The target was a polyketide cyclase from Fusobacterium.

Target sequence: MIFSIEKTFDFDIKIVWNVITNFKKYHWRSELSRVDIINEKEFIEVTKDGYLTNFKIIKEEKFKYLEFKINNSNLEGYWKGEFLVENGKTKIKFVEDLKAKKTWLTPILKIYVKRQQKIYMKNLEKYLYENVNKLGV

Starting nanobody sequence: QVQLVESGGGLVQAGGSLRLSCAASGFTFRYFMIYWYRQAPGKEREWVAAIFDDDDDTEYADSVKGRFTISRDNAKNTVYLQMNSLKPEDTAVYYCYVLLQDDYWGQGTQVTVSA

The predicted pose of the binder on its target:
């Protein structure tokens, strides 16, 4: 199943890219308790209730494109992010191609993913605009 | 310990109404989406309704849209399913569901709709 979200930010693409790709600085993510860096291409996100999701970087084109393989006990697939400069602003396009591992999750997968994307985008927007002076380098 | 306890099932005539409750404990209720599922005899569990955690948005299966209403009371750690205009096809065991680290289901409550 394919899910997508787009959002435009009034920030330089380098700033948006650096916030999204700095996995160690995850405090702006409301659902996370920590991120465990495994190596240059792998990290684990741990939720506040201790749930683990494994991410493996498949492709990275700095300031342009990022692709992860995603795996946890409920779903697996790919996350793809495109970064574009549009009218002096940064447009991001996230595409997730996911499969439920449990039969009862299949009918609700869309709802679940939409919630996760919505929270992510709300957290990102809040962080960028609340820290505009600090991030303006 | 995570627990979900459904109640409010029963026998009702077609066109009638029932209100189901799901009492939750053992987790921080207000931070999680809660789902209702149902299972008719000899069928797989099917999704019925969902309620979001952050803005109380709702989603419904097409078969129940306009007839069923999901709601939550975070002070009471309880989710409700208001079922109106009930049909014999709505006869099933109704389950409350939450996805945390693991899947958590209630024991279910029987709803029987007679013609």
């Amino acid at each position: 199943m394919i899910f997508s979200i787009e959002k435009t930010f009034d920030f330089d693409i380098k700033i948006v890219w650096n916030v999204i790709t700095n996995f160690k600085k995850y405090h702006w993510r409301s659902e996370l308790s920590r991120v465990d860096i495994i190596n240059e291409k792998e990290f684990i996100e741990v939720t506040k209730d201790g749930y683990l999701t494994n991410f493996k970087i498949i492709k990275e084109e700095k300031f342009k494109y990022l692709e992860f393989k995603i795996n946890n006990s409920n779903l697996e697939g790919y996350w793809k992010g495109e970064f574009l400069v549009e009218n002096g602003k940064t447009k991001i396009k996230f595409v997730e191609d996911l499969k439920a591992k449990k039969t009862w999750l299949t009918p609700i997968l869309k709802i679940y993913v939409k919630r996760q994307q919505k929270i992510y985008m709300k957290n990102l927007e809040k962080y960028l605009y609340e820290n505009v002076n600090k991030l303006g380098v | 310990q995570v627990q979900l306890v459904e109640s409010g099932g029963g026998l009702v005539q077609a066109g009638g109404s029932l209100r189901l409750s799901c009492a939750a404990s053992g987790f921080t209720f207000r931070y999680f989406m809660i789902y209702w599922y149902r299972q008719a005899p000899g069928k797989e569990r099917e999704w019925v309704a969902a309620i979001f955690d952050d803005d109380d948005d709702t989603e419904y299966a097409d078969s129940v849209k306009g007839r069923f209403t999901i709601s939550r009371d975070n002070a009471k750690n309880t989710v409700y399913l208001q079922m109106n205009s009930l049909k014999p096809e709505d006869t099933a065991v109704y389950y409350c569901y939450v996805l945390l680290q693991d899947d958590y289901w209630g024991q279910g409550t029987q709803v029987t709709v007679s013609a």

All structures and binding effects described here were computed, and none was measured.

For the Y97→F + Q101→H variant, the predicted strength of binding shrank. In the binder's CDR3 loop, Y97 had rested against target W104 and L105 and hydrogen-bonded to W104. Phenylalanine kept the packing and reached target I108 but, lacking a hydroxyl, lost the bond. Histidine lay against target Y51 as glutamine had. Neither mutation could be blamed alone, and the starting design remained the parent.

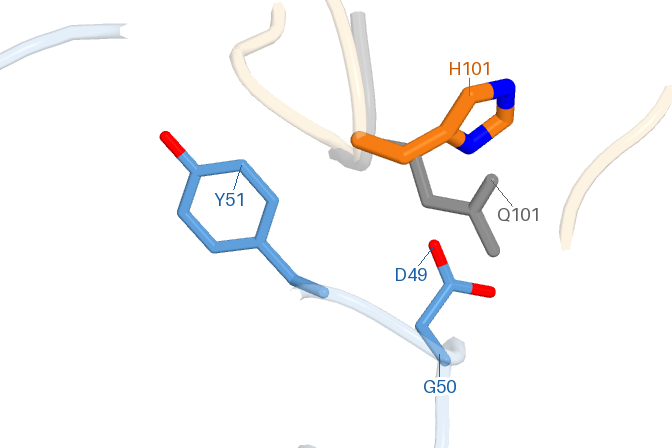
Q101→H near target D49, G50 and Y51, with the old side chain gray, the new one orange and target residues blue. In every panel, a dashed line is a polar contact in that particular model; a bond that most other predictions lack is treated as absent in the text.

In comparison to the parent, the binder carrying R30→P + F52→L + L99→V + Q101→N showed a gain in predicted affinity. Position 30, in CDR1, made no lasting contact in either form. In CDR2, leucine 52 stayed against target R115 but left I111, while the shorter residues at 99 and 101 only grazed the target. These thinner contacts did not explain the gain. All four mutations were carried forward.

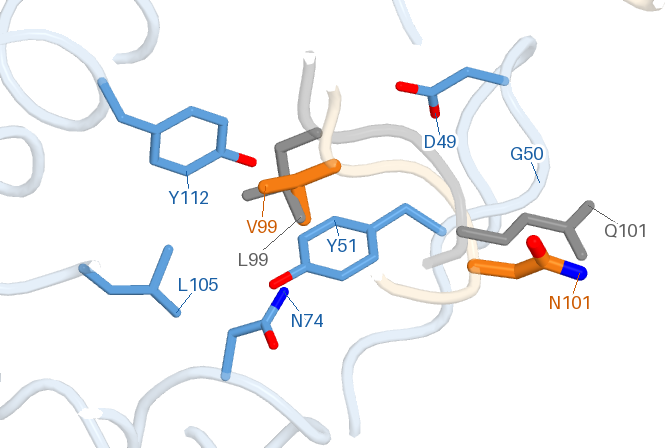
Q101→N and L99→V with target residues including Y51, N74 and L105.

F32→L + D103→Q made the binder bind worse in the prediction. CDR1 residue F32 had leaned on target D49, which leucine scarcely reached. CDR3 residue D103 had formed a salt bridge with target K102, whereas neutral glutamine hydrogen-bonded to target N74. Losing the charge pair was a plausible cost, though it was not isolated. The parent was kept.

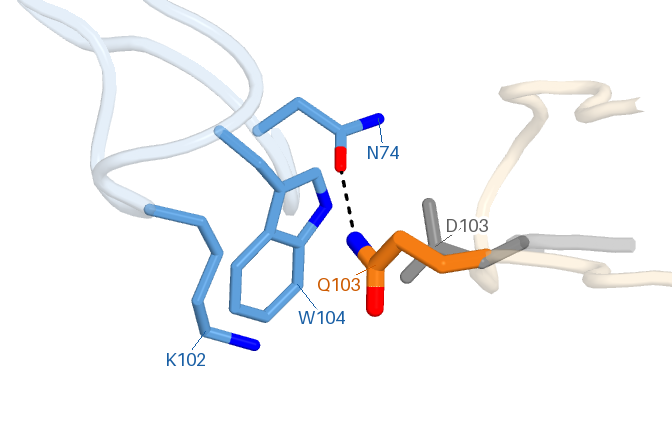
D103→Q with target N74, K102 and W104.

What M33→F + Y97→M produced was essentially unaltered predicted binding. In CDR1, phenylalanine 33 met target Y112 and R115 just as methionine had. Methionine 97 gave up tyrosine's hold on target W104 and only brushed L105 and I108. Meanwhile, binder L100 and N101 gained backbone hydrogen bonds to target N74 and S73, respectively, which may have compensated. Neither mutation was retained.

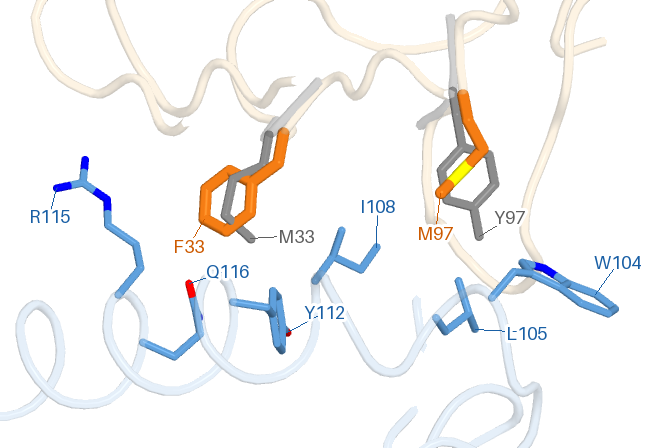
M33→F and Y97→M with target residues including W104, L105, Y112 and R115.

The thing to know about Y35→V + D103→S was that it greatly weakened the modelled interaction. Valine still touched target I108 from CDR1, though it offered less surface than tyrosine. Serine lost the salt bridge to target K102 and only skimmed N74. Binder M33 also left target R115, and binder Y97 lost its hydrogen bond to target W104, suggesting a disturbance beyond the mutated sites. The parent stood.

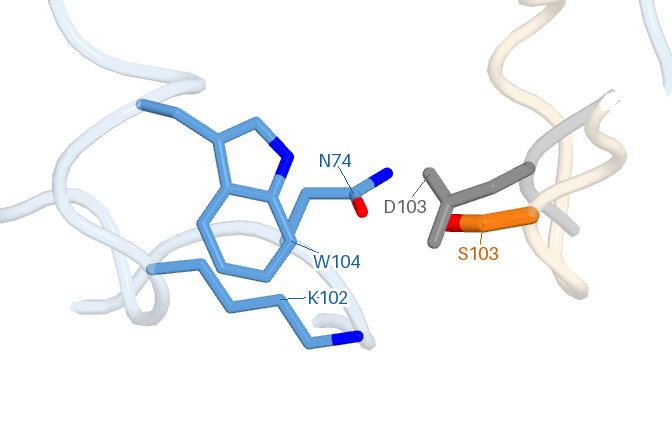
D103→S with target N74, K102 and W104.

For the D55→Y variant, the computed strength of binding persisted at about the parent's level. This CDR2 aspartate had made only glancing contact with target K118, and tyrosine found no regular partner. The position apparently contributed little in this parent, and the mutation was not kept.

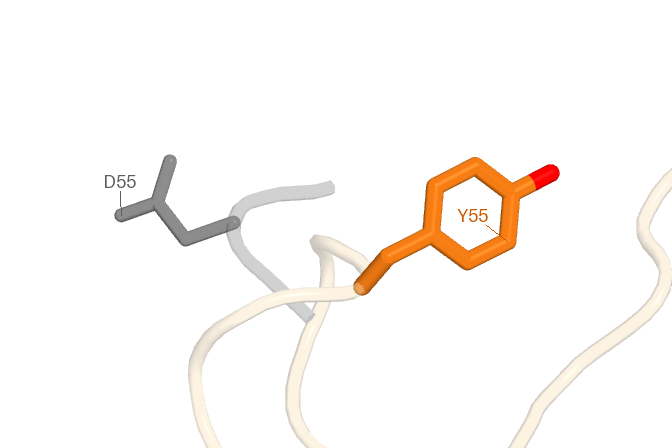
D55→Y, with the old binder laid onto the new pose and no target residue close enough to draw.

Compared with the parent, the design carrying Y35→I + Y97→L showed a large loss of predicted affinity. Isoleucine preserved contact with target I108, but leucine lost the hydrogen bond to target W104 and the close packing on W104 and L105. Binder framework residue Y37 also stopped packing against that tryptophan. Since an earlier design had tolerated methionine at 97, while both replacements of Y35 had accompanied large losses, suspicion fell on position 35. The parent was unchanged.

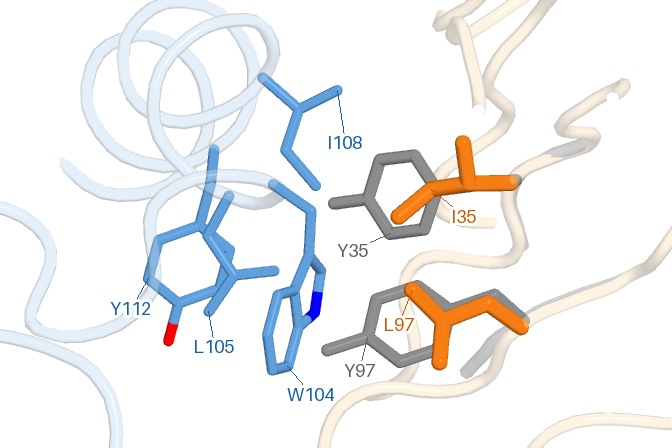
Y97→L and Y35→I with target W104, L105, I108 and Y112.

Y31→Q + L52→H + D53→I + N101→L made the nanobody a poorer predicted binder. Position 31 remained marginal, and histidine 52 added a hydrogen bond to target R115. Isoleucine removed the salt bridge from position 53 to that arginine, although binder D57 formed another. Leucine 101 exchanged light contacts around target Y51 for packing on the target's L52. With gains and losses so mixed, no single cause emerged, and the design was set aside.

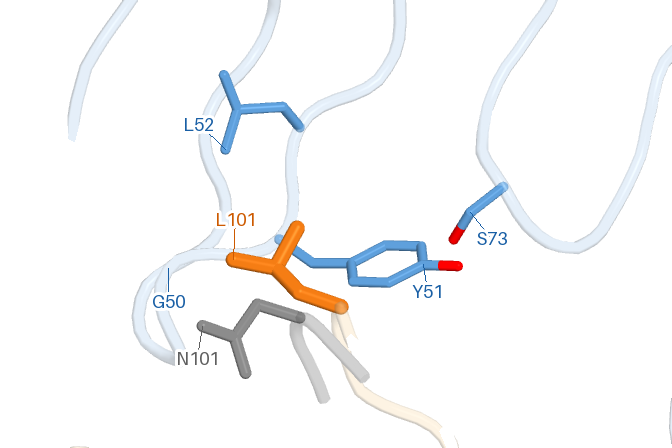
N101→L with target G50, Y51, L52 and S73.

What Y35→D + L52→F + E59→P + D103→V produced was far weaker predicted binding. In the parent, these residues had contacted target I108, R115, I111 and K102, respectively. The variant could not be placed reliably on the target, so its contacts were unknown. A charge beside nonpolar I108, a backbone distorted by proline and the removal of K102's acidic partner were all possible causes. The parent was retained.

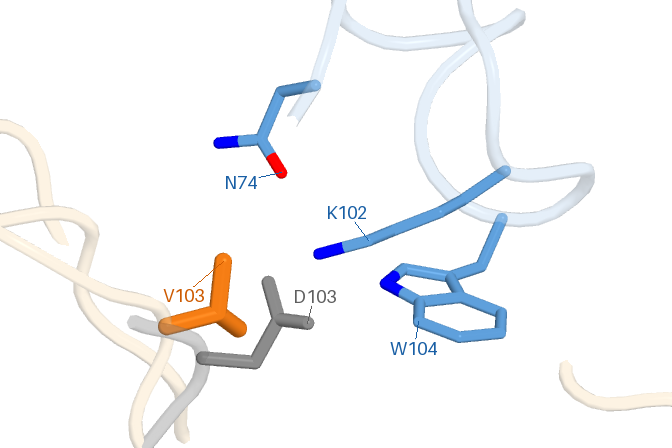
D103→V, with the variant laid onto the earlier design's pose, beside target N74, K102 and W104.

The thing to know about F32→P was that it strengthened the predicted interaction. Phenylalanine had rested on target D49, whereas proline made no persistent contact. Binder F29 took over at D49, and binder N101 settled against target Y51. Because proline restricts backbone rotation, it may have held CDR1 in a favorable shape. This design became the parent.

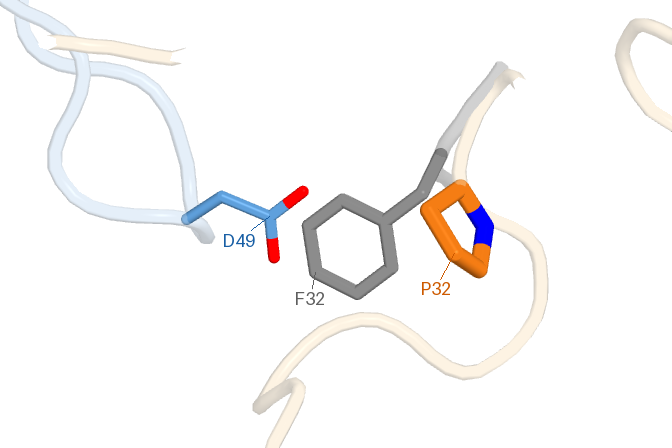
F32→P with target D49.

For the F29→A variant, the predicted strength of binding grew. Alanine only grazed target D49, where the ring had packed, but neighboring binder T28 gained a backbone hydrogen bond to that residue. Binder D103 also regained its packing on target K102. An aromatic ring is an indifferent partner for a carboxylate, and removing it probably let the loop's polar groups approach. The mutation was carried forward.

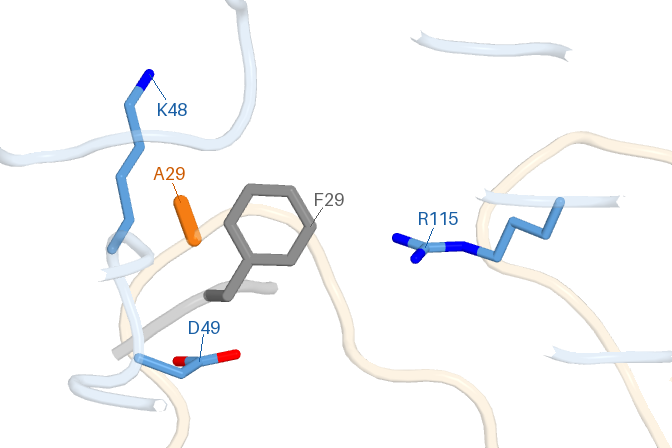
F29→A with target K48, D49 and R115.

In comparison to this parent, the binder carrying P32→G showed a large loss of computed affinity. Neither residue had a stable target contact, yet interactions elsewhere disappeared: the backbone hydrogen bond from binder T28 to target D49, the packing of binder A50 on target I111, and the hydrogen bond from binder N101 to the backbone of target L52. Glycine is the most flexible residue, so the result supported the inference that position 32 acted through loop shape. Proline stayed.

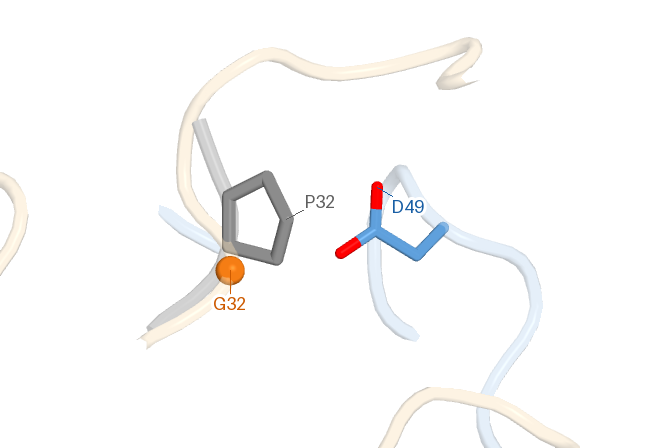
P32→G with target D49.

N101→K made the binder bind worse in the model. In this parent, asparagine had hydrogen-bonded to the backbone of target G50 and L52, lain against Y51 and made a backbone hydrogen bond to S73. Lysine packed against target G50 and Y51 but made none of those bonds. A short amide, able both to donate and to accept hydrogen bonds, appeared to suit this strand better than a long, charged chain. Asparagine was kept.

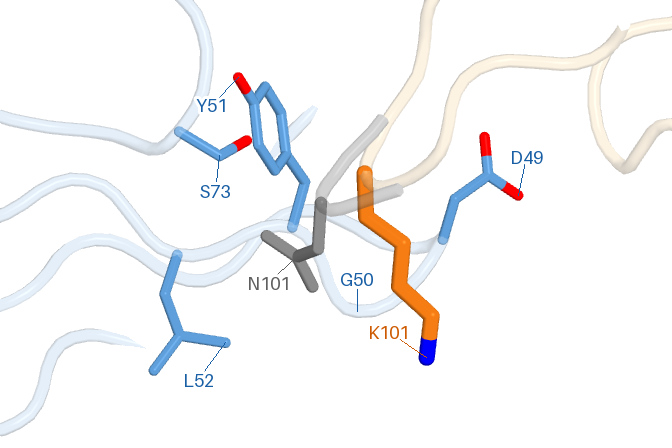
N101→K with target D49, G50, Y51, L52 and S73.

What T28→P + D53→G produced was tighter predicted binding. Proline replaced threonine's hydrogen bonds to target K48 and D49 with packing on D49. Aspartate 53 had paired with target R115 but had also sat near the like charge of target E31. Glycine removed that acid, and binder D55 took up the salt bridge to R115. A stiffer CDR1, relief of repulsion or both may have been responsible. The design became the parent.

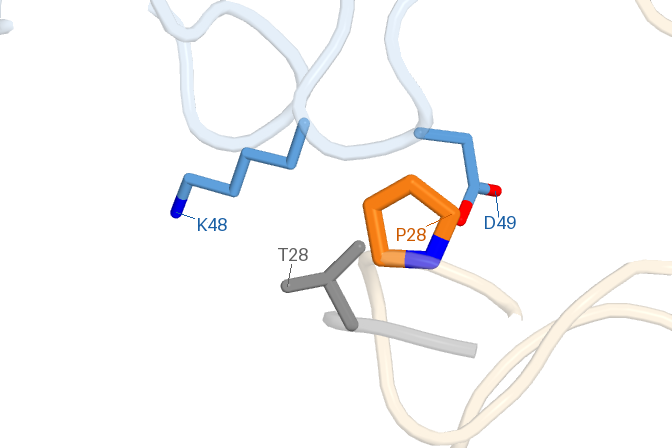
T28→P with target K48 and D49.

The thing to know about L52→E + G53→Q was that it sharply weakened the predicted interaction. Binder L52 had lain against target I111 and R115, with a backbone hydrogen bond to R115. Glutamate gained a salt bridge to that arginine but lost the backbone bond and the I111 contact, while glutamine 53 lacked even glycine's faint touch on R115. Binder D55 lost its own bridge to R115, and binder A29 its backbone bond to target D49. The new charge pair thus seemed merely to displace an existing one, at the expense of other contacts. Both mutations were discarded.

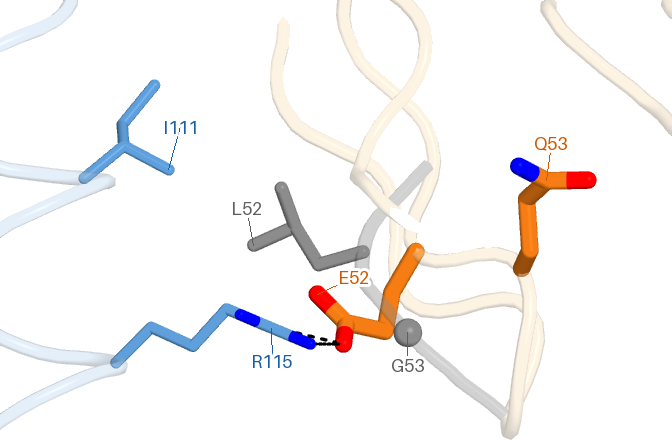
L52→E and G53→Q with target I111 and R115.

The best design overall carried T28→P + F29→A + R30→P + F32→P + F52→L + D53→G + L99→V + Q101→N. It was predicted to bind far better than the starting nanobody, and its interface was modelled with confidence.

Final sequence: QVQLVESGGGLVQAGGSLRLSCAASGFPAPYPMIYWYRQAPGKEREWVAAILGDDDDTEYADSVKGRFTISRDNAKNTVYLQMNSLKPEDTAVYYCYVVLNDDYWGQGTQVTVSA

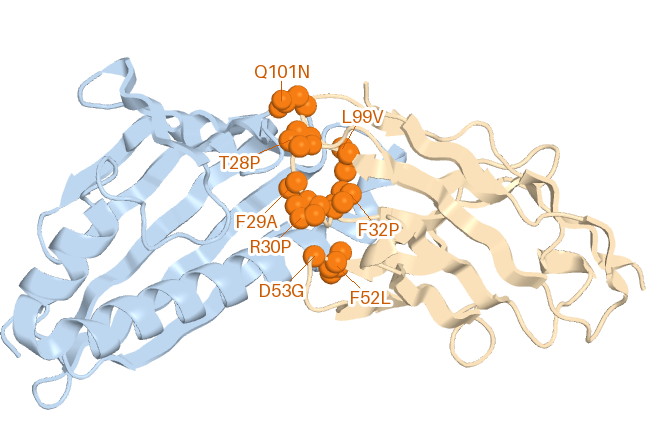
The whole final complex, with the target pale blue, the binder pale orange and side chains that differ from the start as orange spheres.

The predictions favored a binder that covered the target's helical patch, from W104 to R115, with aromatic and nonpolar side chains. Binder Y37, Y97 and W105 surrounded target W104, binder Y35 and W47 met target I108, and binder M33 and L52 together spanned target I111, Y112 and R115. Around this core, the favored arrangement had acids at binder 103 and 55 facing target K102 and R115, and asparagine at 101 bonding to the target's G50 to L52 strand. Near target D49, CDR1 fared best with a small residue at 29 and proline at 32.

The clearest things to avoid were glycine at binder position 32 and lysine at 101, each tested alone. Every design that replaced binder Y35 or D103, or put a polar residue at binder 52, was also predicted to bind worse, although other mutations always accompanied those changes.